# Designing an antibody against NikR

The target is the CopG family transcriptional regulator NikR from Haloredivivus sp., or possibly one domain of it.

Target sequence: MSGLHQDLNDRDELRGEMNAVIVVRHPHKHEHGISEISHRFDDVVTTQLHSKLNSEKCLEVFHTNGSAEKIIEFYNQLEGSKHTESVNILPQNTP

Starting antibody Fv, numbered sequentially along each chain: VH: EVQLVESGGGLVQPGGSLRLSCAASGFTIRNNGMHWVRQAPGKGLEWVASIIPAFGKTSYADSVKGRFTISADTSKNTAYLQMNSLRAEDTAVYYCARDLELRGVIIYALAYWGQGTLVTVSS VL: DIQMTQSPSSLSASVGDRVTITCRASQSEDGLPAWYQQKPGKAPKLLIYSKGRLHSGVPSRFSGSRSGTDFTLTISSLQPEDFATYYCQQGQFTTYAYTFGQGTKVEIK

Predicted starting complex, target first:
Amino acid sequence: MSGLHQDLNDRDELRGEMNAVIVVRHPHKHEHGISEISHRFDDVVTTQLHSKLNSEKCLEVFHTNGSAEKIIEFYNQLEGSKHTESVNILPQNTP
Amino acid sequence: EVQLVESGGGLVQPGGSLRLSCAASGFTIRNNGMHWVRQAPGKGLEWVASIIPAFGKTSYADSVKGRFTISADTSKNTAYLQMNSLRAEDTAVYYCARDLELRGVIIYALAYWGQGTLVTVSS
Amino acid sequence: DIQMTQSPSSLSASVGDRVTITCRASQSEDGLPAWYQQKPGKAPKLLIYSKGRLHSGVPSRFSGSRSGTDFTLTISSLQPEDFATYYCQQGQFTTYAYTFGQGTKVEIK
Repeated sequence: MSGLHQDLNDRDELRGEMNAVIVVRHPHKHEHGISEISHRFDDVVTTQLHSKLNSEKCLEVFHTNGSAEKIIEFYNQLEGSKHTESVNILPQNTP
Repeated sequence: EVQLVESGGGLVQPGGSLRLSCAASGFTIRNNGMHWVRQAPGKGLEWVASIIPAFGKTSYADSVKGRFTISADTSKNTAYLQMNSLRAEDTAVYYCARDLELRGVIIYALAYWGQGTLVTVSS
Repeated sequence: DIQMTQSPSSLSASVGDRVTITCRASQSEDGLPAWYQQKPGKAPKLLIYSKGRLHSGVPSRFSGSRSGTDFTLTISSLQPEDFATYYCQQGQFTTYAYTFGQGTKVEIK
């Protein structure tokens, strides 16, 4: 179901803020590339959890809060990166 | 359902002006990426301009910078393309399109398209 | 500016053939590939976005992949309804500017 133009909270639209969890799976050897991307978005990344899945693969969990424009850009840069295998986003404050 | 309906196309002389409208329904344009994409007869697709109204973010192709202005009226749920100083090479079908959106996240891919409106610039 | 070079410009194939279309971007780290199908007189339809995710309603014979700056659309078994022109597209994240490839016309014998 597509949203109606009045589905969104007017406060959220005006501030353009967002809270989201971004989960990234990547090869162990690409860790530096993920860090380079996340560093550009330090202003919205509140925590980062790194996990080894096995000897070759890693998982990053980014908790983000702040500018929706920045968080969307962060997600899209991760998704477009050659360093990531999969990227999933779980917005926490969508209507 | 998401619908985009373009209007305002027509015949115009070089140097003239025209304003295209894209009336949107089934979603609010304020929090979505809205685009104009054109296609000259027998040619490929050319992106023209984009807007995210909530962010005040606009972008333009080099071929139209300084001549075209994209805008939105969120109270009417309508995007616009003001085209000034028109040239013969601006002749095309103009499509309105919207980015794919997933729960407030804009994905940079054009998932929804209108039917197009023809702009012909000839002397 | 991202440059998108699409090849081939046209191809002819039989029903059942595997078809591959390639698009090369001048920058791989600043964009997400998308693929579109367009039939004469119609607006384009989104097929593939991101790294190969199928848009809703798109048949599974369509797939997308990426290797560096090369993005590939594959039709695993060409069907009569796949006669169309295909475009790749990439968006520039920082400027929110899009670029399309020049298109590939697929003709079915």

All structures here are modeled rather than measured, so every effect on binding is a prediction.

## The first two heavy-chain loops

In CDR-H1, heavy R30 grazes target E13, while in CDR-H2, heavy F55 rests against target E69 and I72. Would the antibody bind better or worse after R to Y at position 30 and F to Y at position 55? Worse, the prediction says. The mutant has no reliable docking position, and this result alone cannot separate the two mutations.

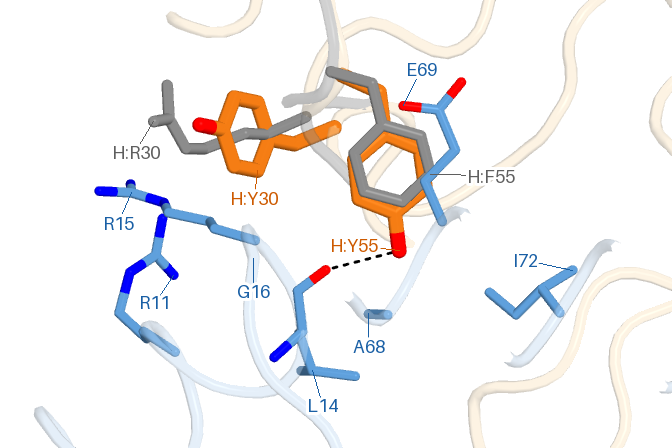
Heavy R30Y and F55Y near target R15, E69 and I72, with old side chains in gray, new ones in orange and target residues in blue. Each close-up shows one of several predicted models, with close polar atoms joined by dashes; some don't hold up in repeat predictions, and the text doesn't count them.

Does R to Y at heavy position 30 alone, replacing that faint touch on target E13, gain or lose affinity? Neither; predicted affinity is conserved, and the start remains the working design. The tyrosine packs against target R11 and R15 and hydrogen bonds to R15, while heavy N31 reaches target L14. Since this mutation is tolerated, the added hydroxyl at heavy 55 probably caused the earlier loss.

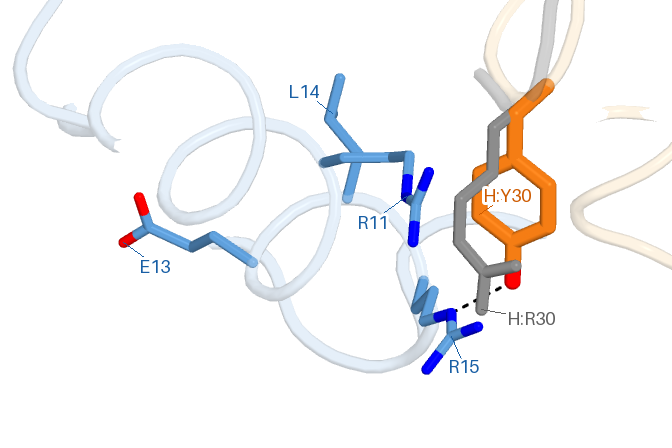
Heavy R30Y beside target R11, E13, L14 and R15.

Would F to N at heavy position 55, removing the ring that lies on target E69 and I72, improve our hit? No, it is predicted to be a lateral change, and it is not kept. The asparagine finds no lasting contact, and the antibody docks differently. The new arrangement may make up for the missing ring.

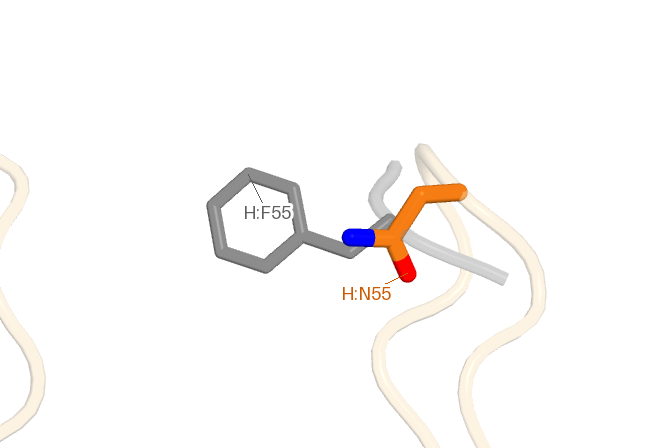
Heavy F55N, with the old binder laid onto the new pose and no target residue close enough to draw.

## CDR-H3 and its heavy-chain neighbors

Heavy V105, in CDR-H3, packs between Y75 on a target helix and I89 on a target strand. Would binding be better or worse after V to K at position 105? Far worse, by prediction, with no dependable model of the complex. A long, charged side chain probably suits this nonpolar patch poorly, since burying a charge means stripping away its water.

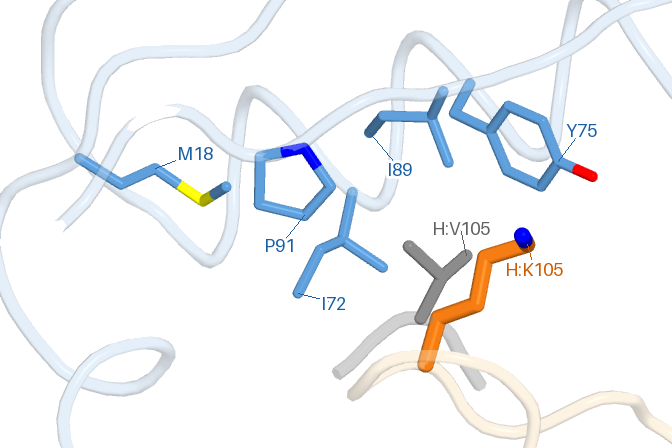
Heavy V105K among target M18, I72, Y75, I89 and P91.

The next mutant combines R to Y at heavy position 30, L to Y at heavy position 102 and E to D at light position 29. Heavy R30 brushes target E13, heavy L102 has no regular partner, and light E29 packs and forms a salt bridge with target K82. Does the mutant gain or lose affinity? It gains predicted affinity and becomes the working design.

The pose shifts, with heavy Y30 on target R15 and both heavy Y102 and R103 on target I89. Light D29 loses the salt bridge, and heavy Y108 loosens its hold on target N76. Extra packing on the strand may outweigh these losses, though no single mutation can take the credit.

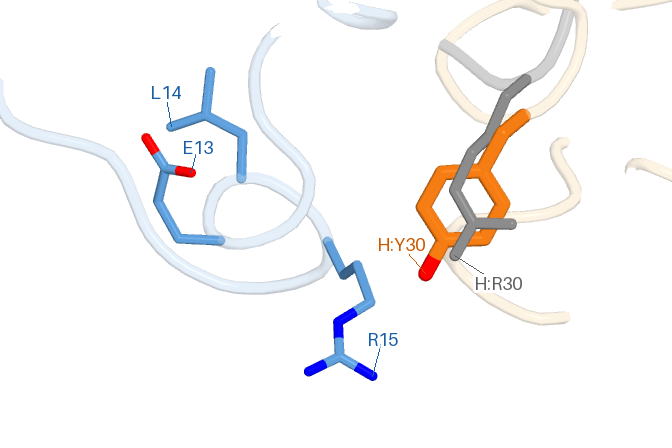
Heavy R30Y near target E13, L14 and R15.

Heavy R103 now hydrogen bonds to the backbone of target I89 and packs on I89 and P91. Heavy G104 skims target M18 and I72, and heavy Y108 skims target N76. Would R to I at position 103, G to D at position 104 and Y to F at position 108 improve the working design? No, a large setback is predicted, and no convincing pose emerges. Isoleucine has no side-chain hydrogen-bond donor, and aspartate brings charge near nonpolar residues; either could contribute.

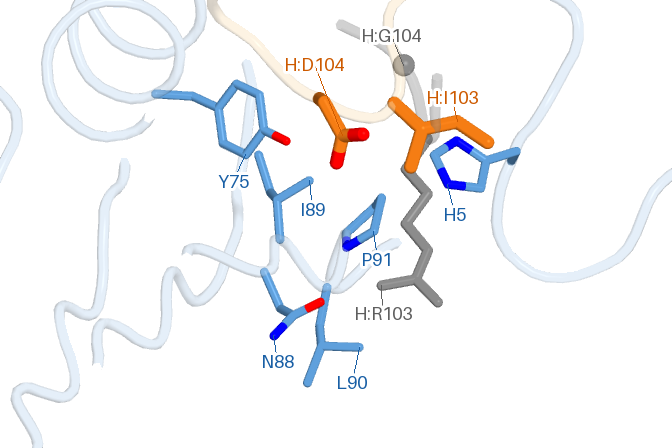
Heavy R103I and G104D, laid onto the earlier design's pose, near target Y75, N88, I89 and P91.

Heavy F55 currently covers target A68, E69 and I72. Would the antibody bind better or worse after F to H at position 55? Much worse, according to the model, which cannot place it with confidence. A more polar ring may fit this surface badly, as tyrosine also suggests. Polarity is not a full explanation, however, because asparagine was tolerated in a different pose.

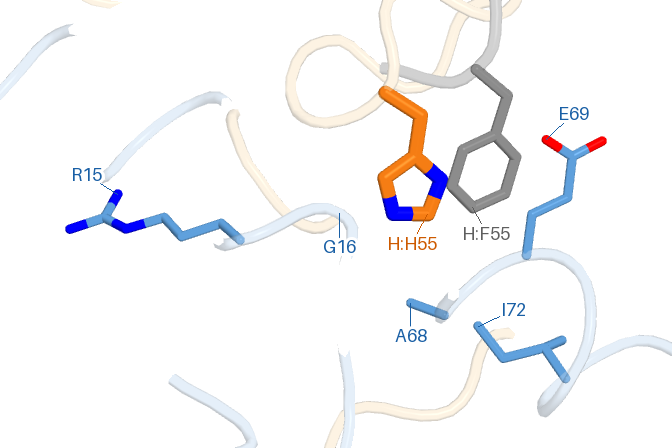
Heavy F55H near target R15, A68, E69 and I72.

## Where the light chain and CDR-H3 meet the helix

Heavy Y108 lies lightly on target N76, and light F93, in CDR-L3, packs on target N76, Q77 and G80. Light K51, in CDR-L2, hydrogen bonds to the backbone of target E79, S81 and T84, and also to the T84 side chain. Is affinity gained or lost with Y to E at heavy position 108, K to I at light position 51 and F to L at light position 93? A great deal is lost in the prediction, and the docking becomes uncertain. Lysine suits the exposed backbone oxygens at a helix end, so its removal is a plausible cause, but the other mutations may share the blame.

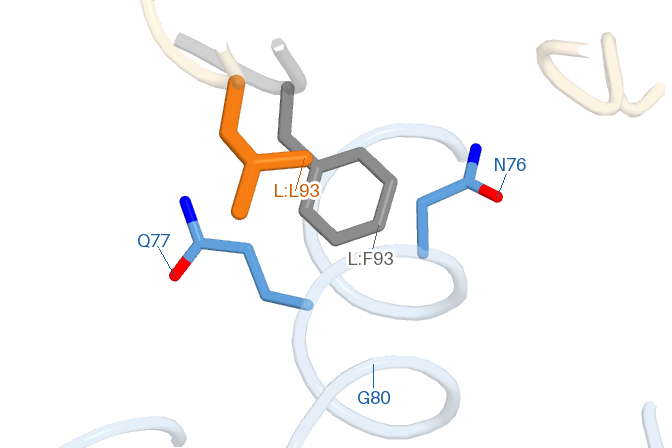
Light F93L, laid onto the earlier design's pose, near target N76, Q77 and G80.

Light L32, in CDR-L1, rests on target E79 and G80, close to the hydrogen bonds made by light K51. Would L to I at position 32 with K to Y at position 51 improve our hit? No, the model expects a severe setback and offers no trustworthy pose. Both mutants lacking this lysine fare badly, which hints that its charged tip matters, although neither tests it alone.

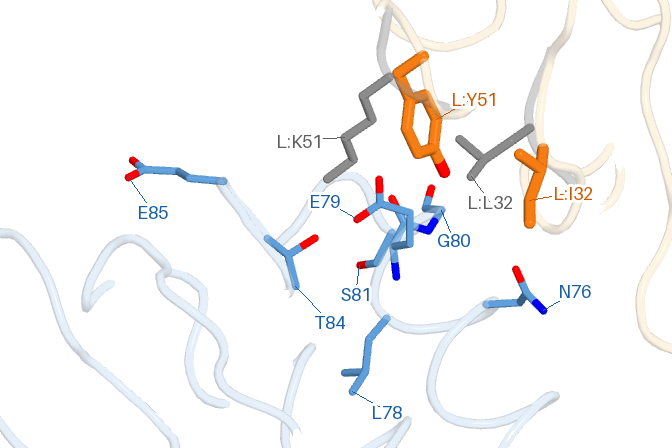
Light L32I and K51Y, laid onto the earlier design's pose, near target E79, G80, S81 and T84.

Light G31, also in CDR-L1, makes no persistent contact. Would binding be better or worse after G to T at position 31? Better, as modeled, and this becomes the working design. The threonine only grazes target G80, which light F93 stops packing against. Neighboring light D30 gains a hydrogen bond to target Q77, despite coming near the like charge of target E73. Replacing a flexible glycine may help by settling the loop.

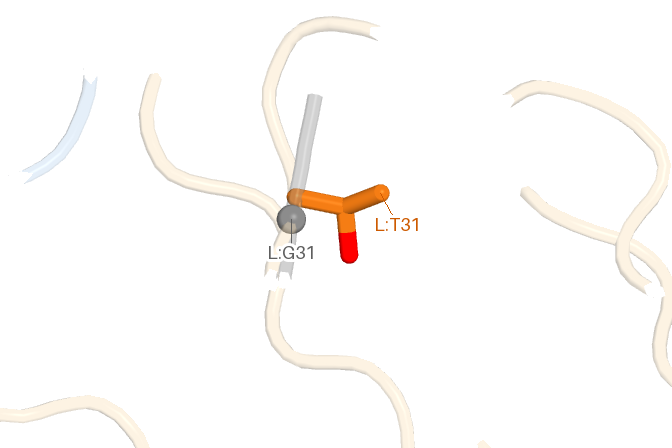
Light G31T, with no target residue close enough to draw.

Heavy G104 sits just within reach of target M18 and I72, and light L32 lies on target E79 and G80. Does G to N at heavy position 104, together with L to I at light position 32, gain or lose affinity? It loses predicted affinity. Both new residues keep the old contacts, and light K51 adds packing on target E79 and T84. However, heavy R103 releases target I89, and heavy V105 leaves target I72. Replacing glycine may disturb CDR-H3, but these contacts do not settle the cause.

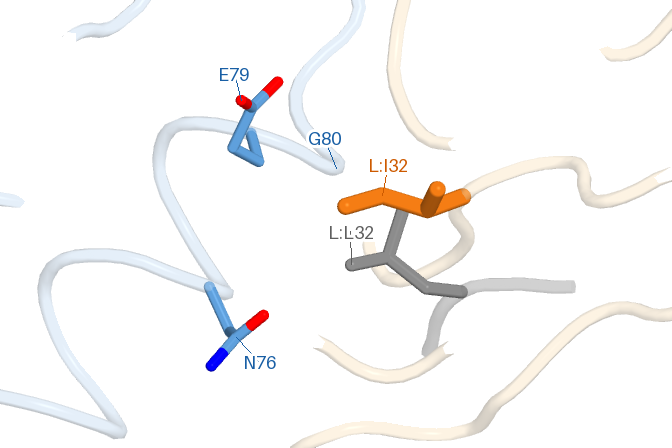
Light L32I against target N76, E79 and G80.

The backbone of heavy I106 hydrogen bonds to target N76, and heavy I107 packs on target Y75. Would I to Y at position 106 and I to E at position 107 make a better hit? No, the predicted setback is large, with no well-defined complex. The glutamate may be repelled by nearby target E79, or the tyrosine may crowd the helix.

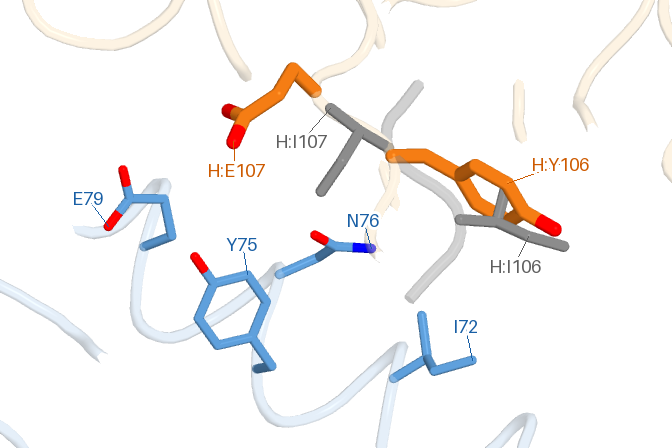
Heavy I106Y and I107E near target I72, Y75, N76 and E79.

Light F93 still lies against target N76 and Q77. Would the antibody bind better or worse after F to I at position 93? Better, in the prediction, so the working design takes this mutation. Isoleucine keeps both partners, and light L32 gains packing on target N76. The smaller side chain may let the light chain sit more snugly. Meanwhile heavy R103 lets go of target I89 and heavy V105 of target I72, so losing those contacts need not be harmful.

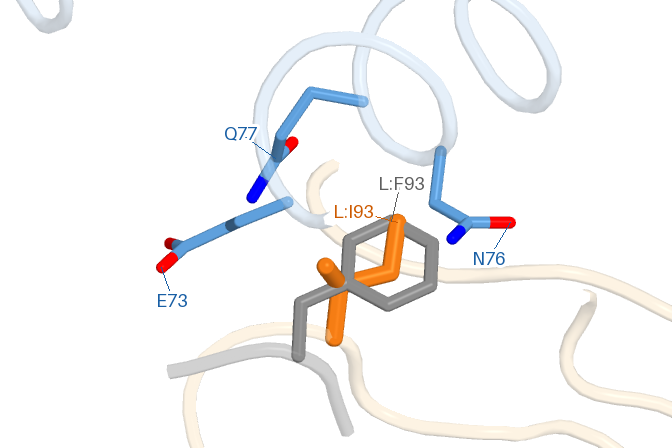
Light F93I beside target E73, N76 and Q77.

## CDR-H3 and the edges of the interface

Heavy V105 remains packed on target Y75 and I89. Does V to W at position 105 gain or lose affinity? It loses heavily in the prediction. Tryptophan reaches target M18, A20, I71, I72, I89 and P91, and light K51 gains a hydrogen bond to the backbone of target E79. Yet the pose shifts and the packing on target Y75 disappears. Taken with the lysine result, this suggests a site that needs a compact nonpolar residue, however much surface a larger one can touch.

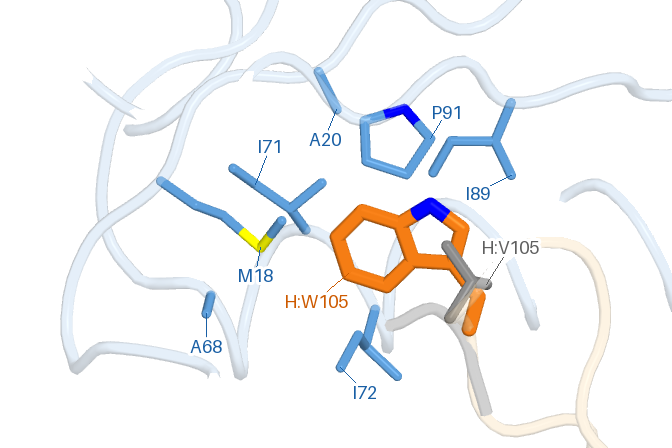
Heavy V105W among target M18, A20, I71, I72, I89 and P91.

Heavy N31 brushes target D12, heavy R103 packs on target P91 and hydrogen bonds to its backbone, and heavy I107 rests on target Y75. Would N to S at position 31, R to I at position 103 and I to V at position 107 improve the working design? No, a major setback is predicted, and the pose is unresolved. Isoleucine at heavy 103 again accompanies a steep loss, pointing to a role for arginine at the strand, though that mutation is not isolated.

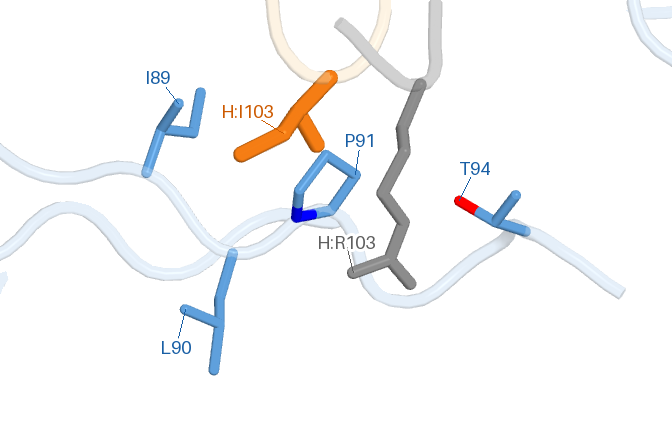
Heavy R103I, laid onto the earlier design's pose, near target I89, L90 and P91.

Heavy I106 holds target N76 through its backbone, and heavy Y108 packs on the same residue. Would binding be better or worse after I to L at position 106 and Y to L at position 108? Better, the model predicts, and both mutations enter the working design. The leucines preserve those contacts, and heavy L106 also reaches target L14. Heavy N31 joins it there and heavy R103 regains target I89, while heavy Y30 leaves target E13 and heavy F55 leaves target A68. Nonpolar packing around target L14 may drive the gain, but the credit belongs to the pair.

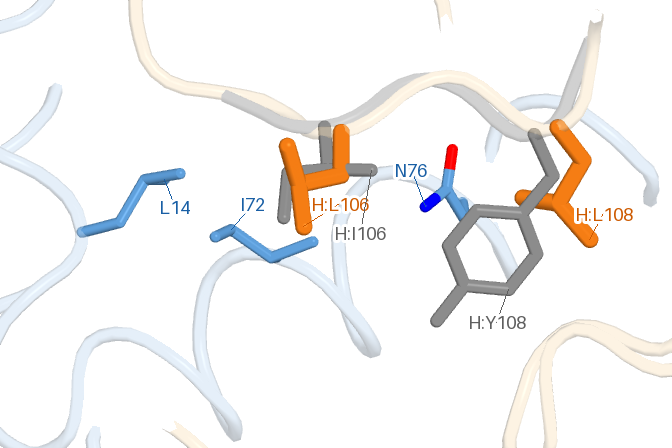
Heavy I106L and Y108L with target L14, I72 and N76.

Heavy Y102 now only skirts target Y75, and heavy G104 skirts target L14, M18 and I72. Is affinity gained or lost with Y to W at position 102 and G to I at position 104? It is predicted to be lost, although the tryptophan packs on target I89 and the isoleucine on target M18. The contacts do not explain this. Every mutant replacing heavy G104 has declined, so the loop may need glycine's flexibility, though each also carried other mutations.

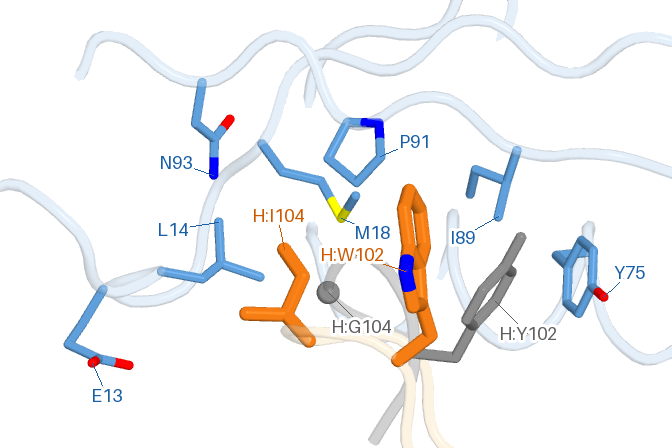
Heavy Y102W and G104I near target L14, M18, Y75 and I89.

Light D30 hydrogen bonds to target Q77. Would D to L at position 30 improve our hit? No, it is a predicted setback. Leucine packs on target Q77 and heavy V105 regains target I72, but the hydrogen bond is gone. This edge of the interface seems to prefer a polar partner.

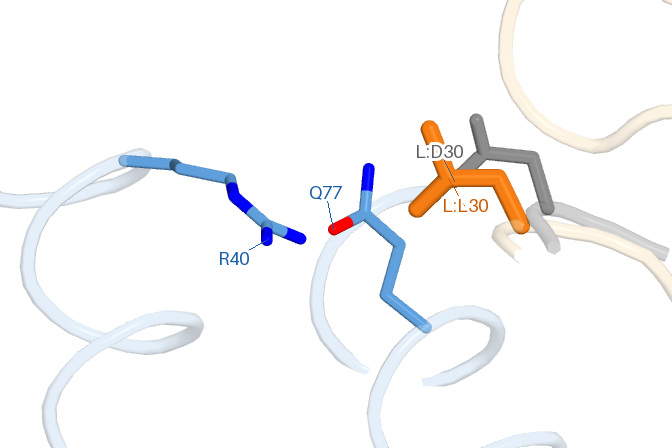
Light D30L near target R40 and Q77.

## What the target wants

The best design carries heavy Y30, Y102, L106 and L108 with light D29, T31 and I93. It is predicted to bind far better than the start, with a confidently modeled interface.

Final sequence: VH: EVQLVESGGGLVQPGGSLRLSCAASGFTIYNNGMHWVRQAPGKGLEWVASIIPAFGKTSYADSVKGRFTISADTSKNTAYLQMNSLRAEDTAVYYCARDLEYRGVLILALAYWGQGTLVTVSS VL: DIQMTQSPSSLSASVGDRVTITCRASQSDDTLPAWYQQKPGKAPKLLIYSKGRLHSGVPSRFSGSRSGTDFTLTISSLQPEDFATYYCQQGQITTYAYTFGQGTKVEIK

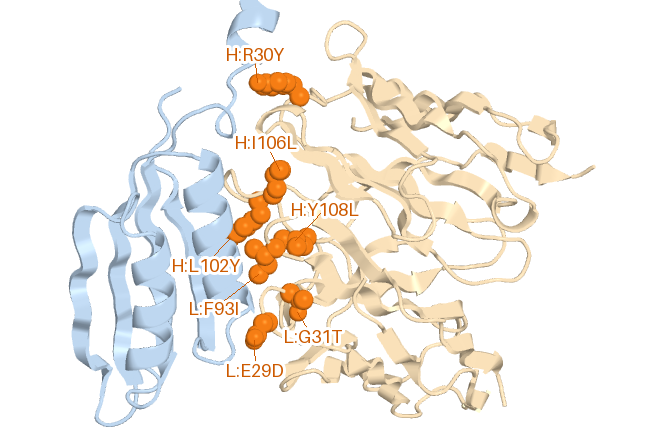
The whole final complex, with the target in pale blue, the binder in pale orange and side chains that differ from the start as orange spheres.

The predictions favor moderately sized nonpolar side chains at the center. Heavy V105 fits against target Y75 and I89, and heavy L106 reaches target L14 while its backbone bonds to target N76. Heavy L108, light L32 and light I93 also gather around target N76.

Around this core, the favored design uses polar partners. Heavy R103 bonds to the backbone of target I89, light K51 to target S81 and T84, and light D30 to target Q77. Light S50 and R53 engage target E79, and heavy K57 pairs with target E69, though these three binder residues are untested. Threonine at light 31 is favored over glycine, probably for loop shape.

The predictions argue against lysine or tryptophan at heavy 105, a polar ring at heavy 55 and leucine at light 30. On weaker evidence from combined mutations, they favor keeping heavy R103, G104 and I107 and light K51, and keeping acidic residues out of heavy positions 104, 107 and 108. Throughout, they reward a side chain that fits its site more than one that simply touches more of the target.